Student: The target is the bacterial ribonuclease VapC: MTLLLDTHVLIWALAAPHRLPEAVRARVADRREPLVVSAASAFEIATKNRLGRLPEATALVHSFDEQVTRLGADLIAIEARHAITAGLLDWPHRDPFDRMLAAQAMSEGFELVSADAAFARLSGLSVLWG
The starting minibinder is: MDEELREALRASVKFFLNSGAFPDPESALRHFKRHKESIRNSIAQQLRERGLDGEEAAKKAVEEMEEFFEKYIKEN

Tutor: All the structures and binding outcomes here come from computation, not from measurement.

Student: In the first trial, how would F16I, F22Y and Q46S change the interaction? Binder Phe16 touches target Ala59 and Ser63, binder Phe22 touches target Glu66, and binder Gln46 hydrogen-bonds to target Asn49 and Thr58.

Tutor: They are predicted to weaken it, so the starting design remains the reference, the best so far, on which each trial builds. No reliable pose emerges. Serine may be too short for glutamine's bonds, but any of the changes could be responsible.

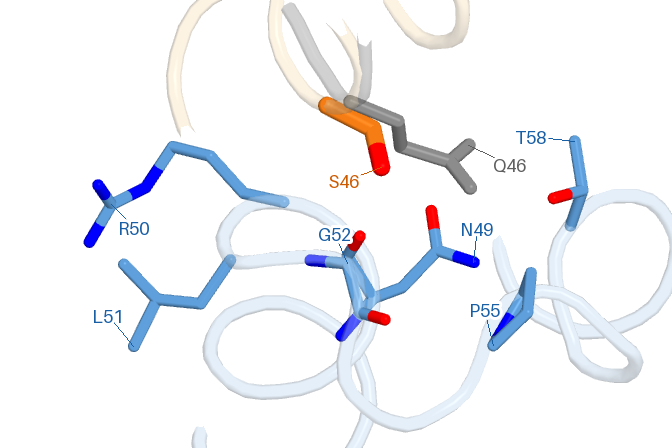
Q46S overlaid on the reference pose, with the old side chain gray, the new one orange, and target residues including Asn49 and Thr58 blue. The close-ups each come from a single predicted structure, whose polar contacts are dashed; the text counts only contacts that most of the models share.

Student: Predict the consequence of H31F, E49A and R50K, all in the binder's second helix. His31 hydrogen-bonds to target His62's backbone, Glu49 rests on target Leu51, and binder Arg50 grazes target Gly52 and Pro55.

Tutor: Predicted engagement is about the same, and the reference stays. The variant's placement is uncertain, and the changes could be neutral or cancel out.

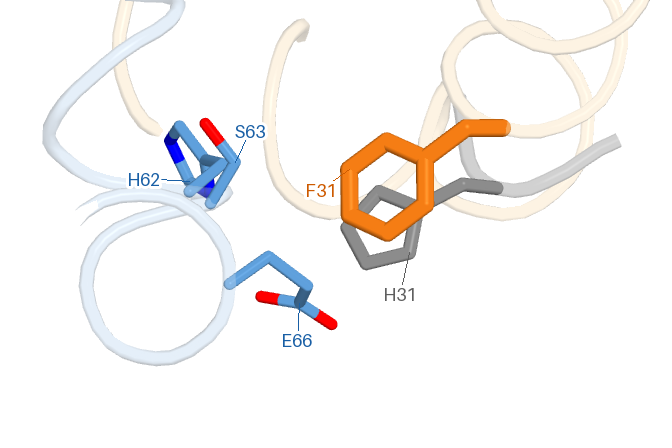
H31F beside target His62, Ser63 and Glu66.

Student: Can F15L, Q46N and R50M be regarded as beneficial? Phe15, in the binder's first helix, nestles among target Leu14, Ala15, Leu60 and Gln67. Binder Gln46 bridges target Asn49 and Thr58, while binder Arg50 makes only glancing contact.

Tutor: No, they are modelled as detrimental, with no dependable pose. Leucine may underfill that largely nonpolar patch, and asparagine has less reach than glutamine.

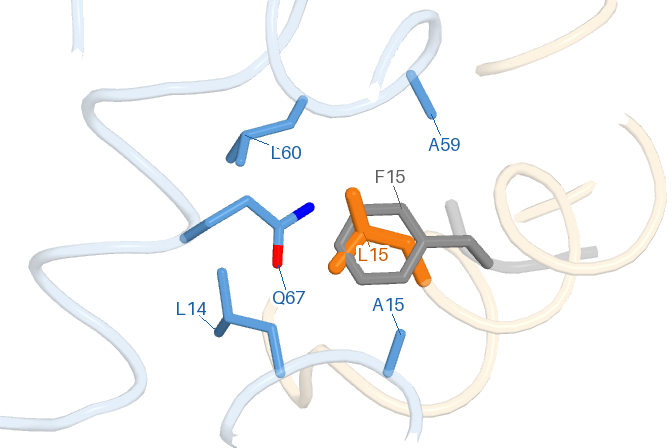
F15L among target Leu14, Ala15, Leu60 and Gln67.

Student: Does H31F alone, replacing the histidine bonded to target His62's backbone, give better affinity than the reference has?

Tutor: No, predicted affinity is poorer, and the pose is unresolved. Phenylalanine's side chain cannot make that bond, and in this background the loss seems to go uncompensated.

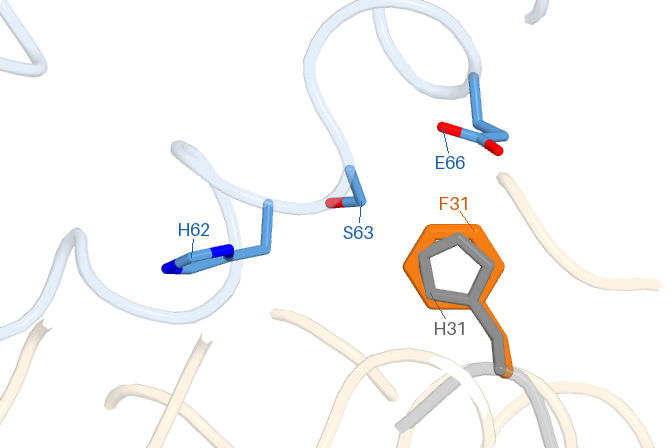
H31F with target His62, Ser63 and Glu66.

Student: How would A8V, S38V and I39Q change the interaction? Binder Ala8 touches target Pro55 and Glu56. Binder Ser38 hydrogen-bonds to target His62, which binder Ile39 also leans against.

Tutor: They are expected to weaken it. Without a trustworthy pose, crowding at the target's loop and disruption around its His62 are only possibilities.

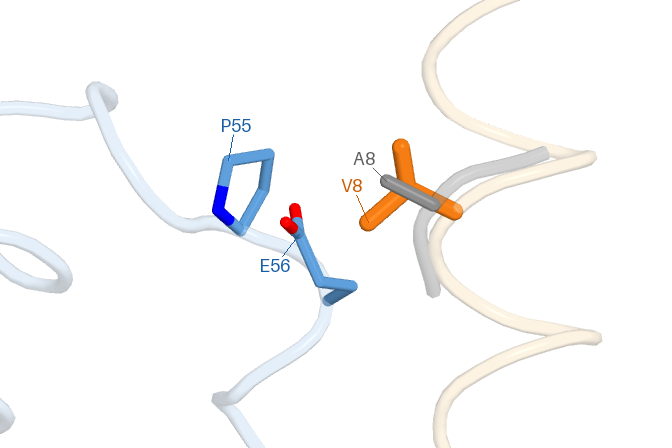
A8V overlaid on the reference pose near target Pro55 and Glu56.

Student: Predict the consequence of I39Q alone, at that second-helix contact with target His62.

Tutor: Probably weaker engagement, by the prediction. New contacts are unclear, but a nonpolar side chain plausibly suits the histidine ring better than a flexible amide does.

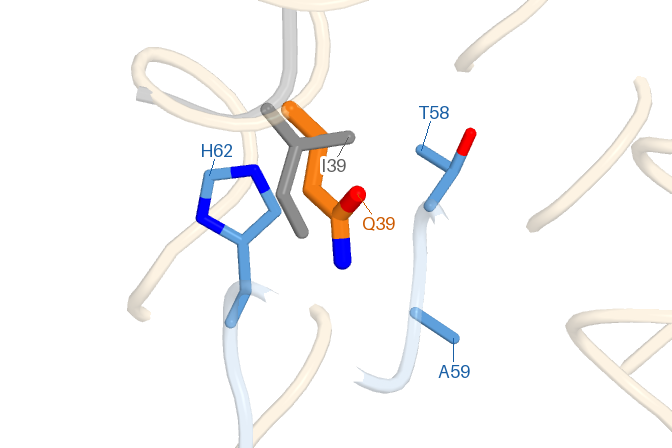
I39Q near target Thr58, Ala59 and His62.

Student: Can F22Y be regarded as beneficial? Phe22 lies in a binder loop, against target Glu66.

Tutor: No, it is computed to be detrimental, and no pose is convincing. Tyrosine adds only a hydroxyl, so perhaps this site tolerates extra length or polarity poorly.

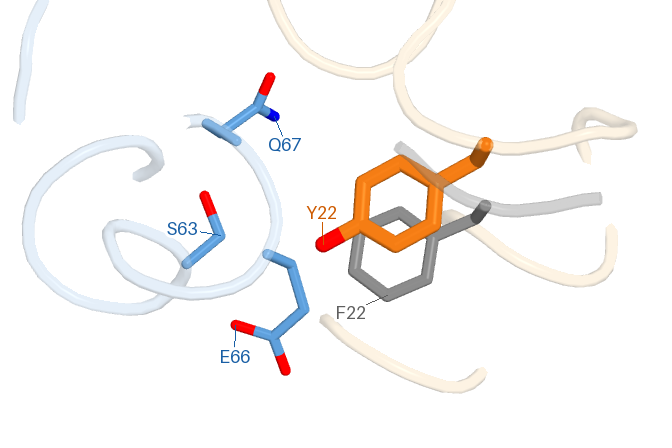
F22Y near target Ser63, Glu66 and Gln67.

Student: Do S12D, F16M and H31F give better affinity? In the binder's first helix, Ser12 touches target Glu56, and Phe16 touches target Ala59 and Ser63. Binder His31 bonds to target His62.

Tutor: No, modelled affinity is poorer, with no settled placement. Aspartate might repel target Glu56, though its effect can't be separated from the other two changes.

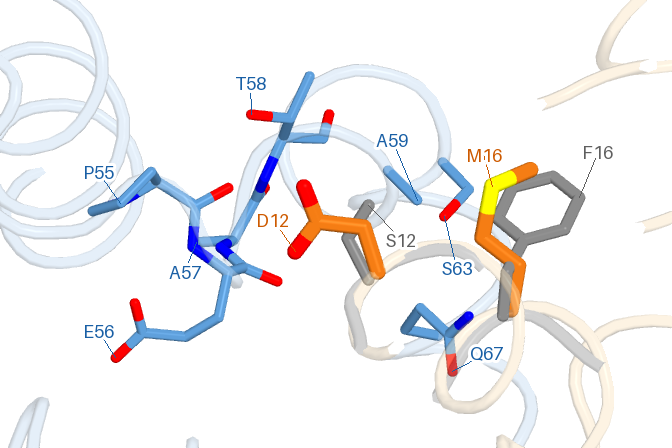
S12D and F16M overlaid on the reference pose near target Glu56, Ala59 and Ser63.

Student: How would F22E, replacing the binder's ring beside target Glu66, change the interaction?

Tutor: It would weaken it, according to the prediction. The pose is uncertain, but trading an aromatic ring for a negative charge near another glutamate is a likely cost.

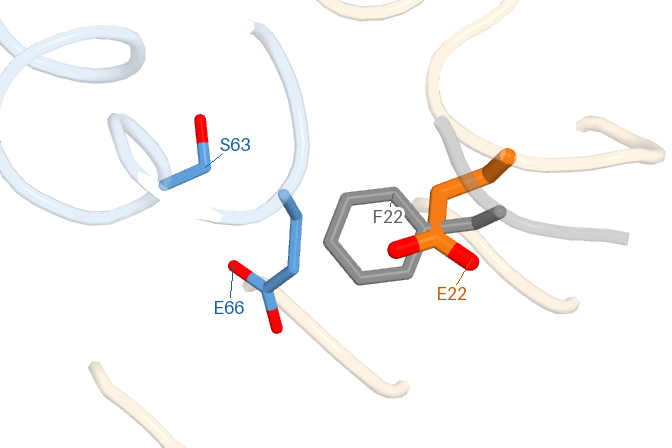
F22E beside target Ser63 and Glu66.

Student: Predict the consequence of Q46F. Besides bonding to target Asn49 and Thr58, this second-helix glutamine lies against target Arg50, Gly52 and Pro55.

Tutor: Weaker engagement is expected, with no reliable arrangement. The ring cannot replace the amide's hydrogen bonds and may be too bulky.

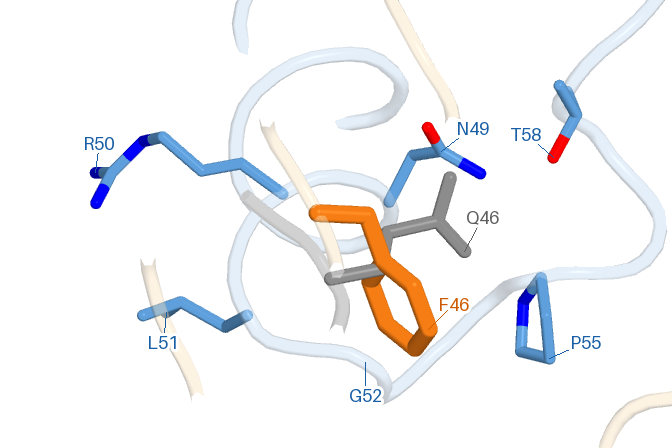
Q46F among target Asn49, Gly52, Pro55 and Thr58.

Student: Can L5M, A8I and R50Y be regarded as beneficial? Binder Leu5 and Ala8 both touch target Pro55, which binder Arg50 only brushes.

Tutor: No, they are predicted to be detrimental. Added bulk may crowd that target loop, but there is no firm pose to show it.

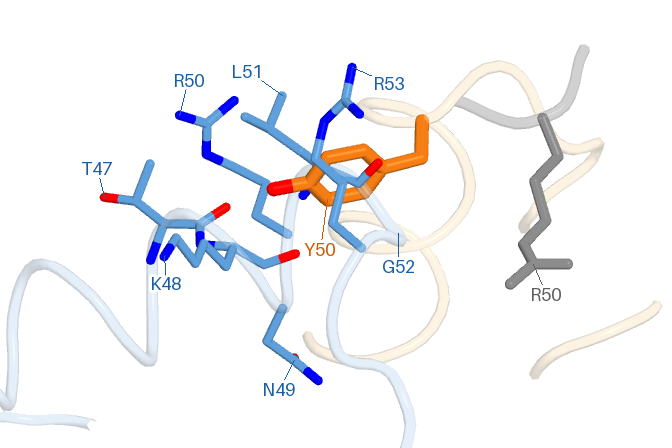
Binder R50Y overlaid on the reference pose near target Leu51, Gly52 and Arg53.

Student: Do I39Q, Q46T and E49F give better affinity? Binder Ile39 meets target His62, binder Gln46 bonds to target Asn49 and Thr58, and binder Glu49 meets target Leu51.

Tutor: No, computed affinity is poorer, and the contacts are undetermined. I39Q is already unfavorable alone, and threonine may fall short of glutamine's partners.

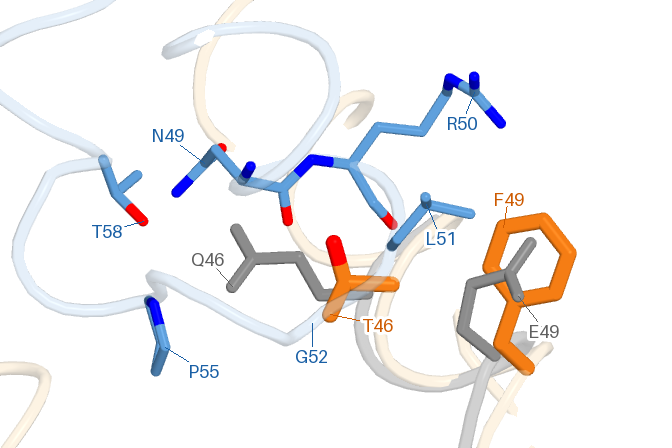
Q46T and E49F overlaid on the reference pose near target Asn49, Leu51 and Thr58.

Student: How would F15S, S38E and R50F change the interaction? Binder Phe15 covers the patch around target Leu60, binder Ser38 bonds to target His62, and binder Arg50 skims target Gly52 and Pro55.

Tutor: The modelled interaction weakens, without a clear pose. Losing the binder's Phe15 ring is a plausible cause, though this trial doesn't isolate it.

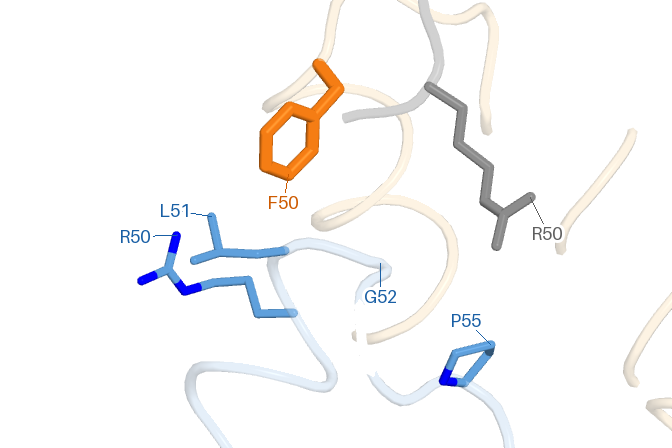
Binder R50F overlaid on the reference pose near target Gly52 and Pro55.

Student: Predict the consequence of Q46S alone, at the binder's link to target Asn49 and Thr58.

Tutor: Predicted engagement is weaker, and placement is again doubtful. Small serine and bulky phenylalanine both fare worse, suggesting that glutamine's combination of reach and hydrogen bonding matters.

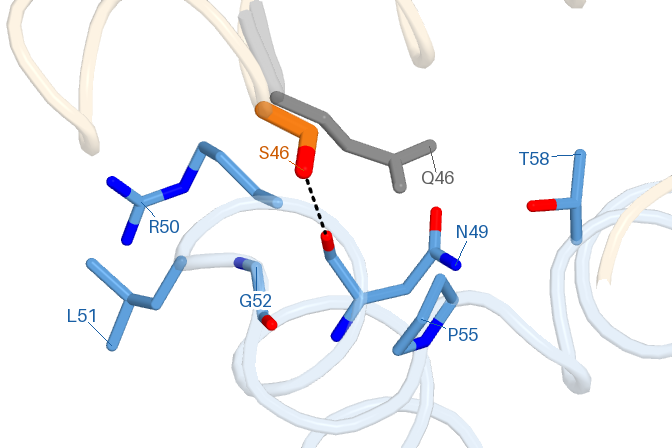
Q46S near target Asn49, Arg50 and Thr58.

Student: Can S12N, H35K and E49A be regarded as beneficial? Binder Ser12 touches target Glu56, His35 in the binder's second helix has no consistent target contact, and binder Glu49 touches target Leu51.

Tutor: Yes, the predicted benefit is large, and this becomes the reference. Binder Asn12 hydrogen-bonds to the backbone of target Pro55, Thr58 and Ala59 while still touching Glu56. Binder Lys35 reaches target His62, and binder Ala49 keeps the Leu51 contact.

Elsewhere, binder Phe15 gains target Ala59, and binder His31 gains target Ser63. Binder Leu5, Ala8 and Leu9 lose target Pro55, Glu56 and Thr58, respectively. The new amide plausibly anchors the spot where the target's loop enters a helix, but the three changes share the credit.

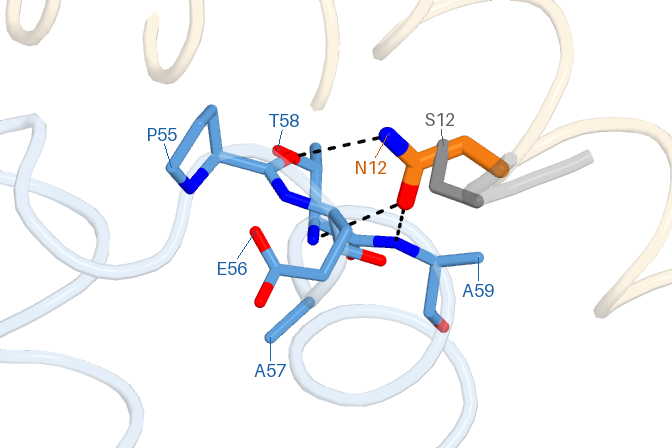
S12N beside target Pro55, Glu56, Thr58 and Ala59.

Student: Does F22L give better affinity than this reference has? Binder Phe22 now touches target Ser63 and Glu66.

Tutor: No, predicted affinity is far poorer, with no dependable pose. Since tyrosine and glutamate also fare worse, the site seems to need phenylalanine's shape as well as its nonpolar character.

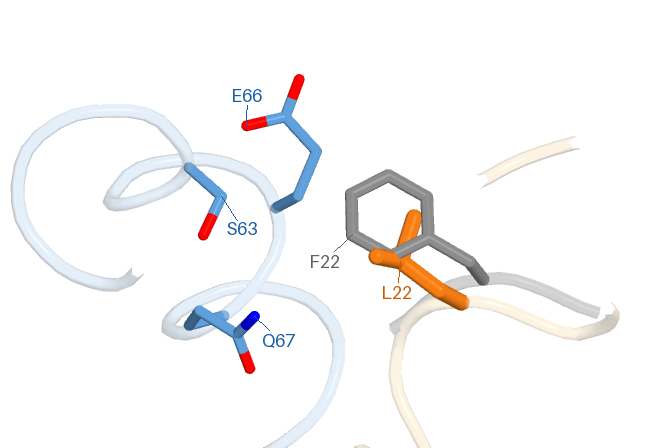
F22L overlaid on the reference pose near target Ser63, Glu66 and Gln67.

Student: How would H31F change the interaction now? Binder His31 bonds to target His62's backbone and touches target Ser63.

Tutor: It is predicted to strengthen it, and the change is kept. Binder Phe31 gives up the bond and lies against target His62, Ser63 and Glu66. Binder Phe22 loses its target contacts, and binder Ala21 loses target Gln67. The same change hurts the starting design, so perhaps the ring's packing pays only once the binder is better anchored.

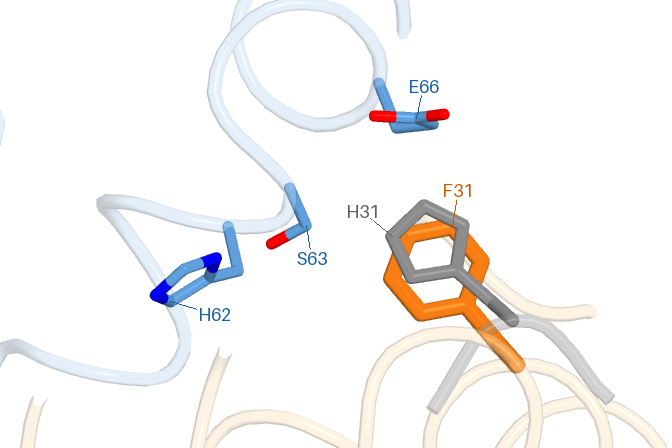
H31F against target His62, Ser63 and Glu66.

Student: Which design is best overall?

Tutor: The one carrying S12N, H31F, H35K and E49A, predicted to bind far better than the start, with a confidently modelled interface: MDEELREALRANVKFFLNSGAFPDPESALRFFKRKKESIRNSIAQQLRARGLDGEEAAKKAVEEMEEFFEKYIKEN

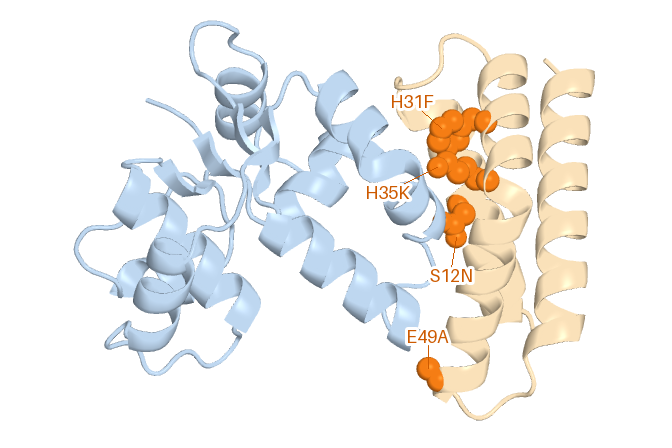
The final complex, with the target pale blue, the binder pale orange and the changed side chains as orange spheres.

Student: What does this target want from a binder?

Tutor: The predictions favor amides at binder positions 12 and 46: asparagine for the backbone of target Pro55, Thr58 and Ala59, and glutamine for target Asn49 and Thr58. They favor nonpolar packing from binder Phe15 near target Leu14 and Leu60, and from binder Ile39 and Phe31 around target His62. Asn12's benefit appears only together with Lys35 and Ala49, and Phe31's only after all three. Binder Ser19 adds hydrogen bonds to target Gln67 and Arg70, and binder Ser42 to target His62, though neither is varied.

On the binder, the predictions argue against a shorter or aromatic side chain at 46, glutamine at 39 and, less certainly, a smaller side chain at 15. They also favor keeping Phe22. It ends without target contacts, so it may instead support the binder's own loop.